Nanobody mutations against a Geodermatophilaceae HNH protein

The target is an HNH endonuclease signature motif containing protein from Geodermatophilaceae, possibly just one domain of it.

Target sequence: MEVGHRQPTAKVRDAVLNRDGRCRYPDCERVASLDLDHIRPWRDDRPAAGQSAAENLQSLCREHHRAKHQLRWEVRMQPDGSIVWRNNLLDITATTRPGG

Starting nanobody, numbered sequentially along the chain: QVQLVESGGGSVQAGGSLRLSCAASGKGYEVLQVGWFRQAPGKEREGVAALIFVDGKGYYADSVKGRFTVSLDNAKNTVYLQMNSLKPEDTALYYCAARAIPDSSTDPEDTDVYWGQGTQVTVSA

Folding the sequences together gives this model.
Amino acid sequence: MEVGHRQPTAKVRDAVLNRDGRCRYPDCERVASLDLDHIRPWRDDRPAAGQSAAENLQSLCREHHRAKHQLRWEVRMQPDGSIVWRNNLLDITATTRPGG
Amino acid sequence: QVQLVESGGGSVQAGGSLRLSCAASGKGYEVLQVGWFRQAPGKEREGVAALIFVDGKGYYADSVKGRFTVSLDNAKNTVYLQMNSLKPEDTALYYCAARAIPDSSTDPEDTDVYWGQGTQVTVSA
Repeated sequence: MEVGHRQPTAKVRDAVLNRDGRCRYPDCERVASLDLDHIRPWRDDRPAAGQSAAENLQSLCREHHRAKHQLRWEVRMQPDGSIVWRNNLLDITATTRPGG
Repeated sequence: QVQLVESGGGSVQAGGSLRLSCAASGKGYEVLQVGWFRQAPGKEREGVAALIFVDGKGYYADSVKGRFTVSLDNAKNTVYLQMNSLKPEDTALYYCAARAIPDSSTDPEDTDVYWGQGTQVTVSA
């Protein structure tokens, strides 16, 4: 997959939406109208390569995409596809698995 | 800006219960989460529990899971920490903190953290 641009390719977008099945925020069941969220935030001062690869993207509904930023959630994809959400204020975690 | 006032601390014997309150005030702000912290003498401050308003869900440190519960009274703008089955190691100064955003802001990262002054909890053996 080509990953040299901030916007993911259509292939990468489809792969991420299929992988996730749902919004990946803890306990969210929204399945439609999902944004693609950069797990590690996009950085203009770093090379574009890899920043929009599937392993740095997750599906979030608009409400939870906004909440990730507002609450400063720290988010990490594990090798098994689970996503760990750590609350920045309290160092308390929650984990979601891919839908499906 | 947001102001927080804790209350409900006190002394209790092991096995007892206390309910702490964190009353929030401040026009023109939306509170996004409230966290409870504690600091025992000689130790670093640690997070205990949080209520995240967008999902209404409580989050807990492992050391207090099953014993502590957070809840919200919207009418009073107050978050509670219900502490059950208290142990001497729960003795600490308990603080609440809120992350809030101005109602006028269009930047979702335009948030700050506001702290209360603390309320003492002492658990006797």

All structures and binding outcomes here are computed predictions, not measurements.

Does mutating the binder's Gln33 to Trp and Val54 to Gln favour binding or disfavour it? The prediction disfavours it, so the starting design remains the incumbent. In CDR1, Gln33 packs on target Leu71 and Leu89 and hydrogen-bonds to Asn87; in CDR2, Val54 rests on target Glu63 and His64. Either larger replacement could crowd its site, but the mutant has no dependable pose to inspect.

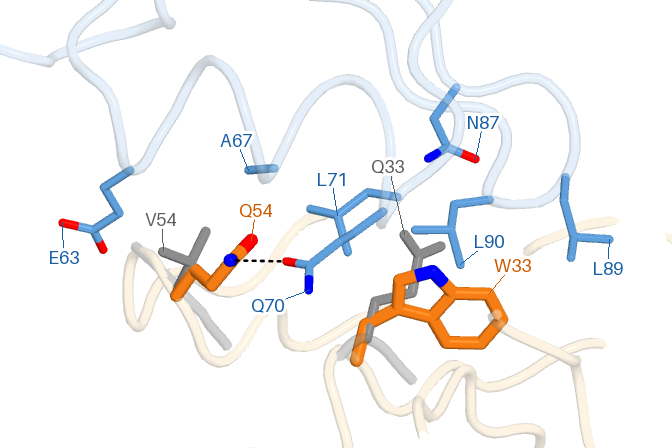
Gln33 to Trp and Val54 to Gln near target Glu63, Leu71 and Asn87, with old side chains gray, new ones orange and target residues blue. Throughout, dashed lines are the polar contacts of just the one model drawn; the text goes by what most predictions agree on, which may be fewer bonds.

Mutating Ile52 to Val and Ile101 to Gly would impair recognition of the target. True? True, predicted recognition suffers. Ile52 in CDR2 lies against target Leu71 and Trp73, while Ile101 in CDR3 only grazes target Gln70. Trimming them may cost hydrophobic contact or loosen CDR3, though the mutant's placement is uncertain.

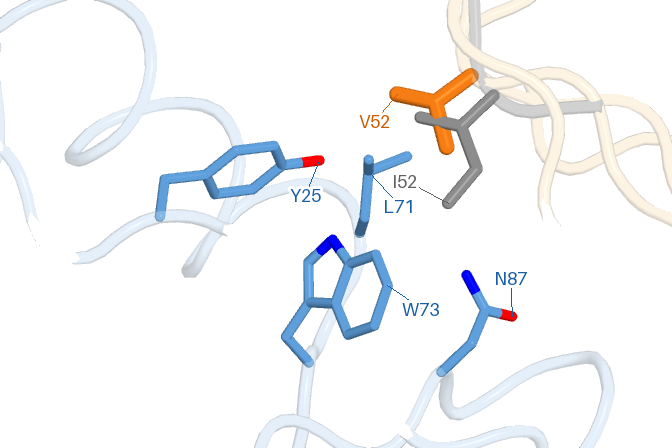
Ile52 to Val beside target Leu71 and Trp73.

Should the variant with Gln33 to Asn and Ser105 to Arg bind worse than the incumbent? No, about the same is expected, and the incumbent stays. The shorter Asn33 keeps target Leu71, trades Leu89 for Leu90 and loses the hydrogen bond to Asn87. Arg105 in CDR3 merely brushes target Gln70. New backbone hydrogen bonds elsewhere may offset the losses.

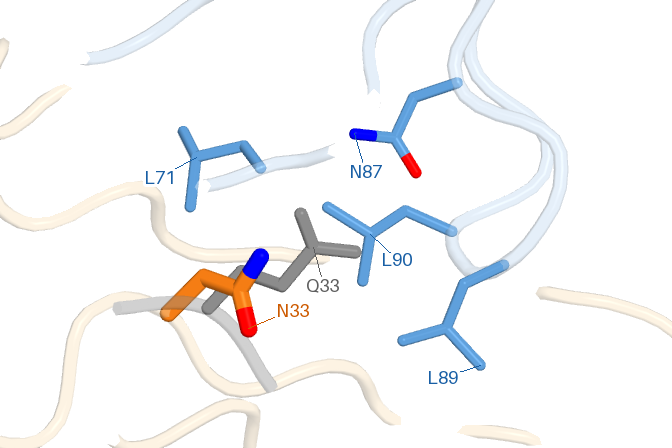
Gln33 to Asn among target Leu71, Asn87, Leu89 and Leu90.

Do Asp55 to Ala and Arg99 to Gly help binding or hinder it? They are predicted to hinder it. Asp55 in CDR2 hydrogen-bonds to target Tyr25, and Arg99 in CDR3 packs on target Leu71. Removing these side chains may cost more than is gained by easing repulsion with target Arg72, but no reliable pose emerges.

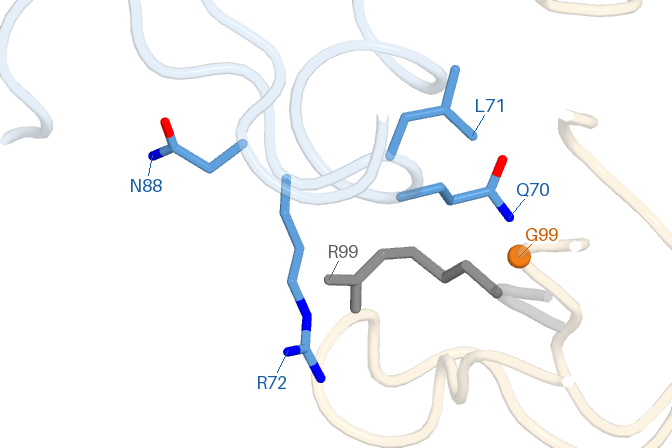
Arg99 to Gly near target Leu71 and Arg72.

Is it true that Gly35 to Tyr would impair recognition? Yes, severely in the prediction. Gly35 in CDR1 lightly touches target Leu90. The mutant cannot be placed with confidence, perhaps because a spot occupied by glycine leaves little room for a side chain.

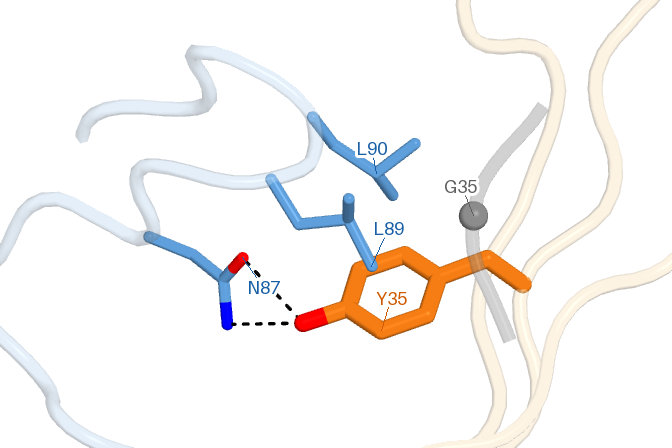
Gly35 to Tyr near target Leu89 and Leu90.

Should the Glu109 to Tyr variant bind worse than the incumbent? No, it is predicted to bind better and becomes the incumbent. Glu109 in CDR3 hydrogen-bonds to target His69. Tyrosine gives that up, keeps the His69 packing and a backbone hydrogen bond to target Arg72, and now packs on Arg72 too. Its ring may fit these flat side chains particularly well, although contacts elsewhere also shift.

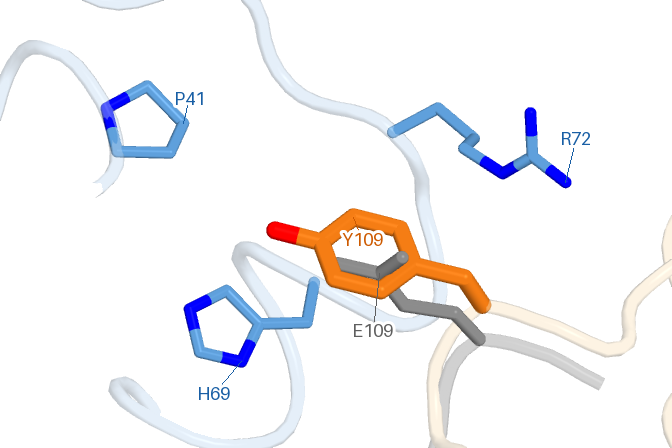
Glu109 to Tyr beside target His69 and Arg72.

Does Val54 to Arg favour binding or disfavour it? It strongly disfavours predicted binding. Valine sits against Glu63 and His64 on a target helix. Arginine might seem a partner for the glutamate, but no convincing pose results, suggesting that this site prefers something compact.

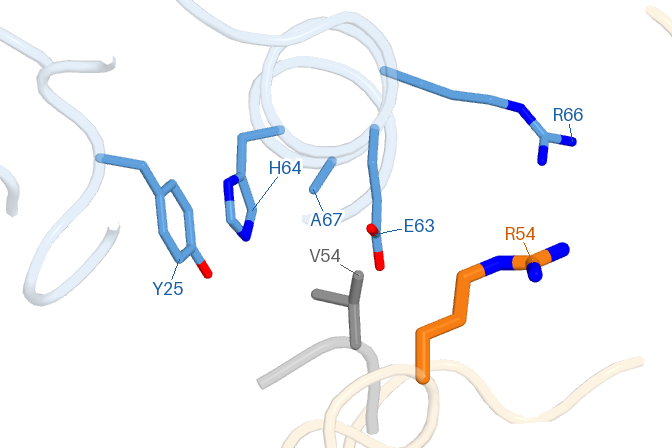
Val54 to Arg near target Glu63, His64 and Arg66.

Lys57 to Arg with Tyr109 to Phe would impair recognition. True? True, modelled recognition declines. Arg57 in CDR2 preserves lysine's salt bridge to target Asp27 and adds packing there. Phe109 still meets target His69 but no longer packs on Arg72. The missing hydroxyl may matter, though the mutations cannot be judged separately.

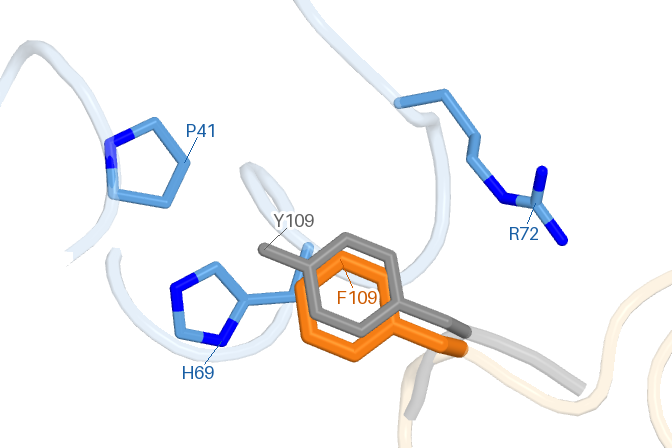
Tyr109 to Phe near target His69 and Arg72.

Would Thr111 to Val bind worse than the incumbent? Yes, it is expected to. Both residues pack on target Gln70 from CDR3, but valine has a methyl in place of a hydroxyl, plausibly a poorer match for a polar neighbour. The binder's Gln33 also loses its packing on the target's leucines.

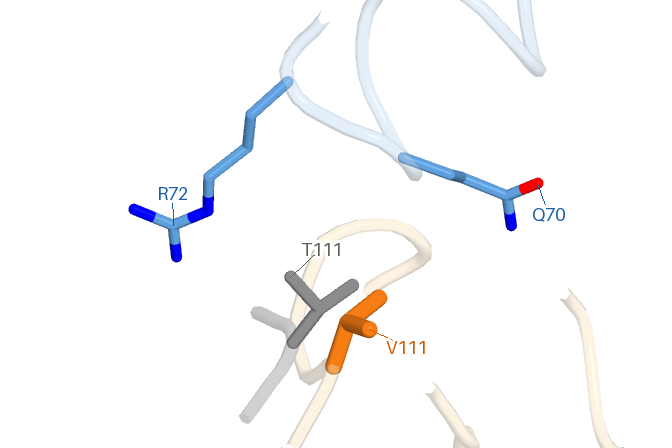
Thr111 to Val beside target Gln70 and Arg72.

Do Tyr59 to Lys and Arg99 to Phe favour binding or disfavour it? The prediction turns sharply against them. Tyr59 in CDR2 packs on target Ile92, and Arg99 on target Leu71 and Arg72. Charge beside isoleucine or a rigid ring replacing flexible arginine could be responsible; without a trustworthy pose, the cause stays open.

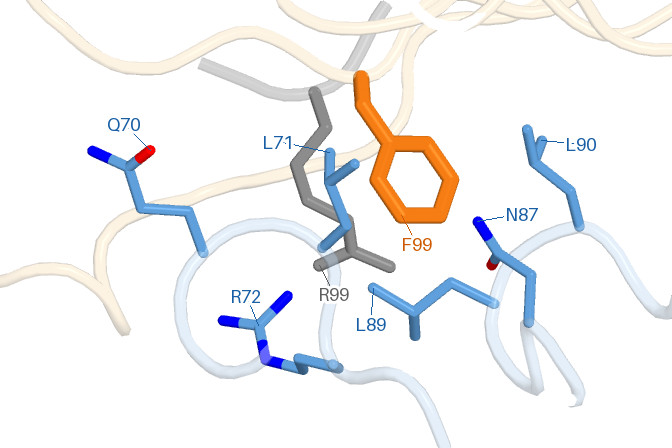
Arg99 to Phe near target Leu71 and Arg72.

Is it true that Pro108 to Ile would impair recognition? Yes, the predicted loss is large. Proline in CDR3 packs on target His69, whereas isoleucine leans on Gln70, and the binder's Thr111 loses its contact there. A branched hydrophobic side chain may be ill suited to this polar helix.

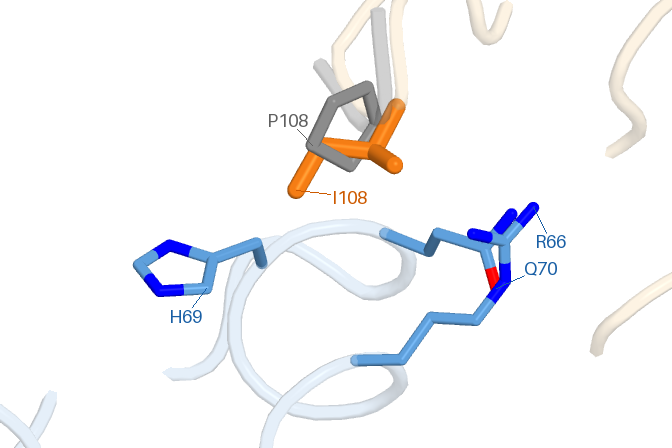
Pro108 to Ile near target Arg66, His69 and Gln70.

Should Pro108 to Tyr with Thr111 to Asn bind worse than the incumbent? Yes, far worse by prediction. The original residues rest on target His69 and Gln70 respectively. Enlarging both may crowd that helix, but the mutant's arrangement is too uncertain to tell.

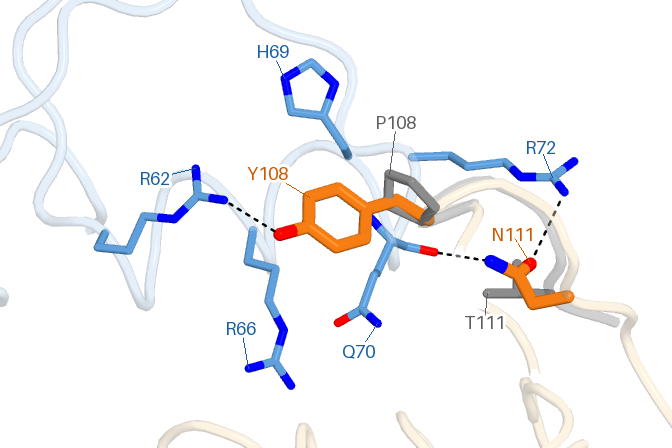
Pro108 to Tyr and Thr111 to Asn near target Arg66, His69 and Gln70.

Do Ala50 to Trp and Val113 to Met help binding or hinder it? They greatly hinder computed binding. Ala50 in CDR2 meets target Leu90, and Val113 in CDR3 meets Leu89. Both replacements are hydrophobic, yet no secure pose is found, so the protruding leucines may need the space that small residues leave.

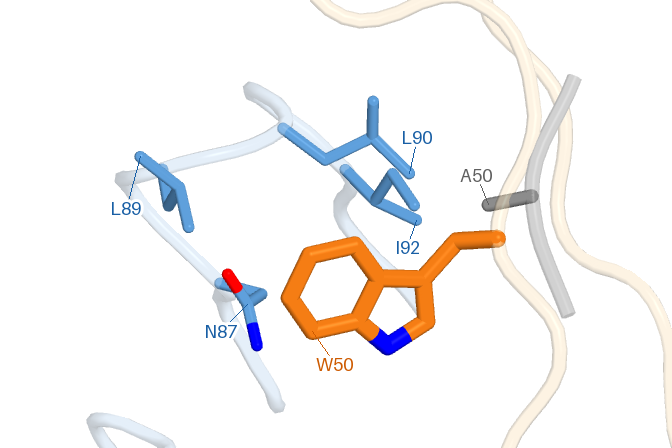
Ala50 to Trp near target Leu89, Leu90 and Ile92.

Asp55 to Thr would impair recognition. True? True, and the predicted drop is steep. Threonine loses aspartate's packing and hydrogen bond with target Tyr25. It touches target His64 instead, which the binder's Val54 now leaves. The carboxylate may help position this end of CDR2.

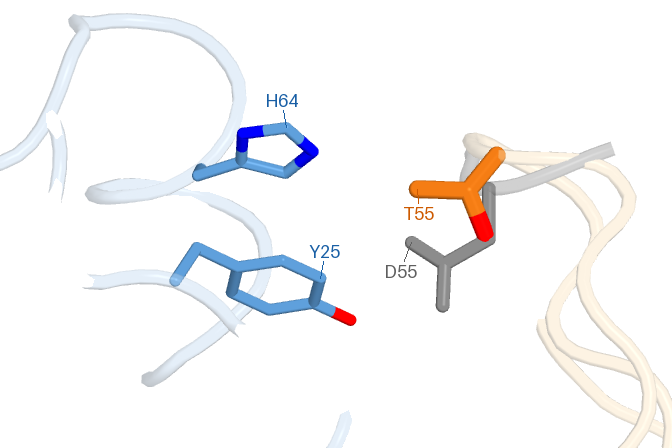
Asp55 to Thr near target Tyr25 and His64.

Would Tyr109 to Trp bind worse than the incumbent? Yes, weaker binding is predicted. Tryptophan keeps tyrosine's contacts with target His69 and Arg72, so these do not explain the result. The binder's Leu32 loses target Leu71 amid other rearrangements, hinting that the larger ring shifts the fit.

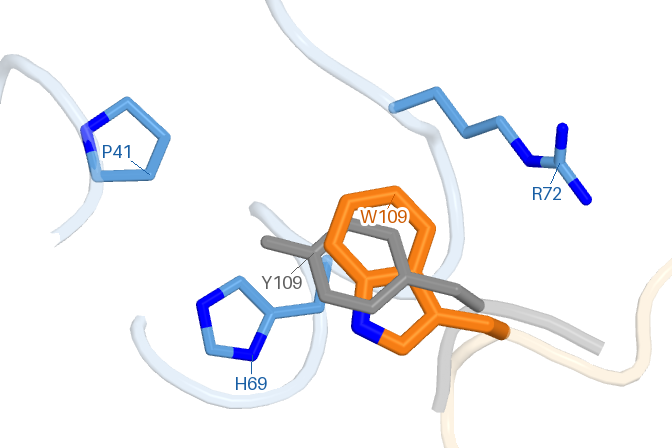
Tyr109 to Trp beside target His69 and Arg72.

Do Gly35 to Asn and Tyr109 to His favour binding or disfavour it? They heavily disfavour it in the prediction. Asn35 packs on target Leu89 and hydrogen-bonds to its backbone, while His109 hydrogen-bonds to target His69 but stops packing on Arg72. Crowding at 35 or the smaller ring at 109 may outweigh the new bonds.

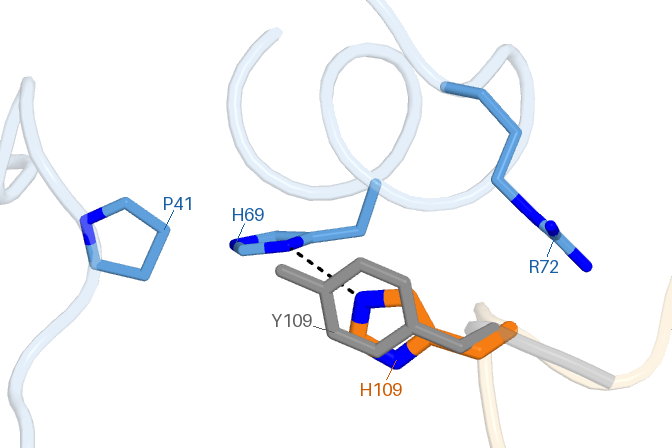
Tyr109 to His near target His69 and Arg72.

Is it true that Tyr59 to Leu with Pro108 to Asp would impair recognition? Not true; predicted recognition improves, and this variant becomes the incumbent. Leu59 retains target Ile92 and adds Asn87. Asp108 leaves target His69 for a salt bridge with Arg66 and a hydrogen bond to Gln70. Both look chemically well matched, and neither can be credited alone.

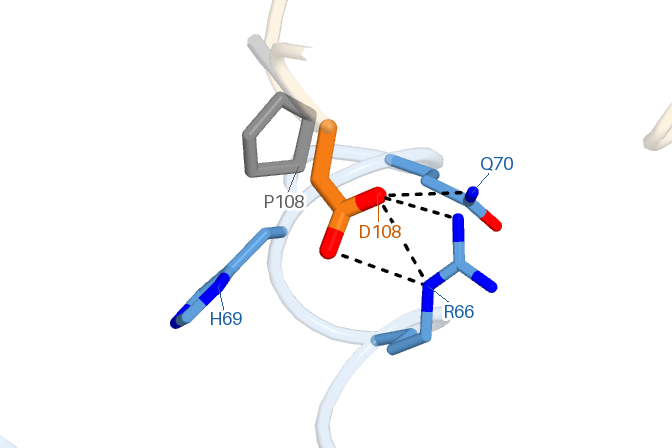
Pro108 to Asp beside target Arg66, His69 and Gln70.

Should Thr106 to Lys bind worse than the incumbent? No, it is expected to bind about equally, and the incumbent stays. Neither side chain makes lasting contact with the target from this CDR3 position, which probably explains the indifference.

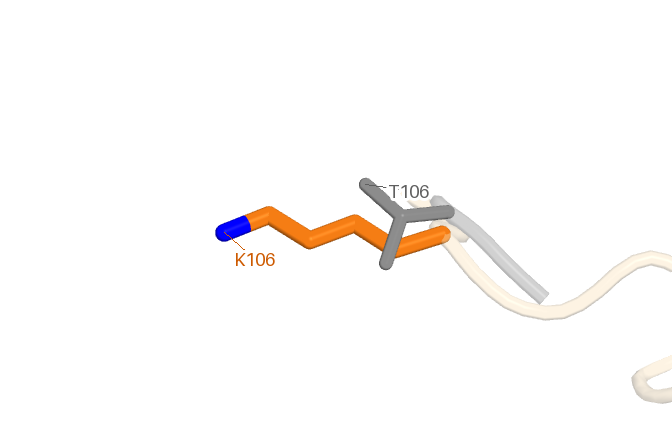
Thr106 to Lys, with no target residue close enough to draw.

The best design carries Tyr59 to Leu, Pro108 to Asp and Glu109 to Tyr. Its predicted binding is far better than the starting design's, with moderate confidence in the interface.

Final sequence: QVQLVESGGGSVQAGGSLRLSCAASGKGYEVLQVGWFRQAPGKEREGVAALIFVDGKGLYADSVKGRFTVSLDNAKNTVYLQMNSLKPEDTALYYCAARAIPDSSTDDYDTDVYWGQGTQVTVSA

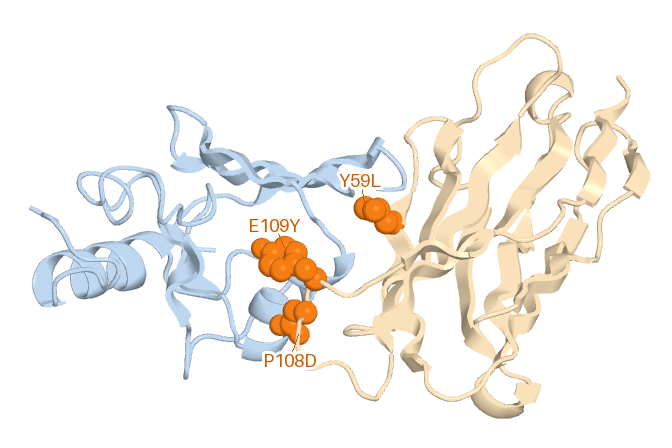
The final complex, with the target pale blue, the binder pale orange and the changed side chains as orange spheres.

Against the target's helix from Arg66 to Gln70 and the adjoining Arg72, the predictions favour polar partners from CDR3: tyrosine at 109, threonine at 111 and aspartate at 108, the last tested only alongside Leu59.

Around target Leu71, Leu89, Leu90 and Ile92, they favour close hydrophobic packing from the binder's Leu32, Phe37, Ala50, Ile52, Leu59, Ala61 and Val113, supported by Gln33 and Arg99. In CDR2, they favour compact Val54 against target Glu63, Lys57 near target Asp27, and keeping Asp55, although its Tyr25 contact is absent from the final model.

The predictions discourage bulk at binder positions 35 and 54, and possibly 50, as well as large hydrophobic side chains at 108 and other rings in place of Tyr109. Added positive charge at 105 or 106 shows no evident predicted benefit.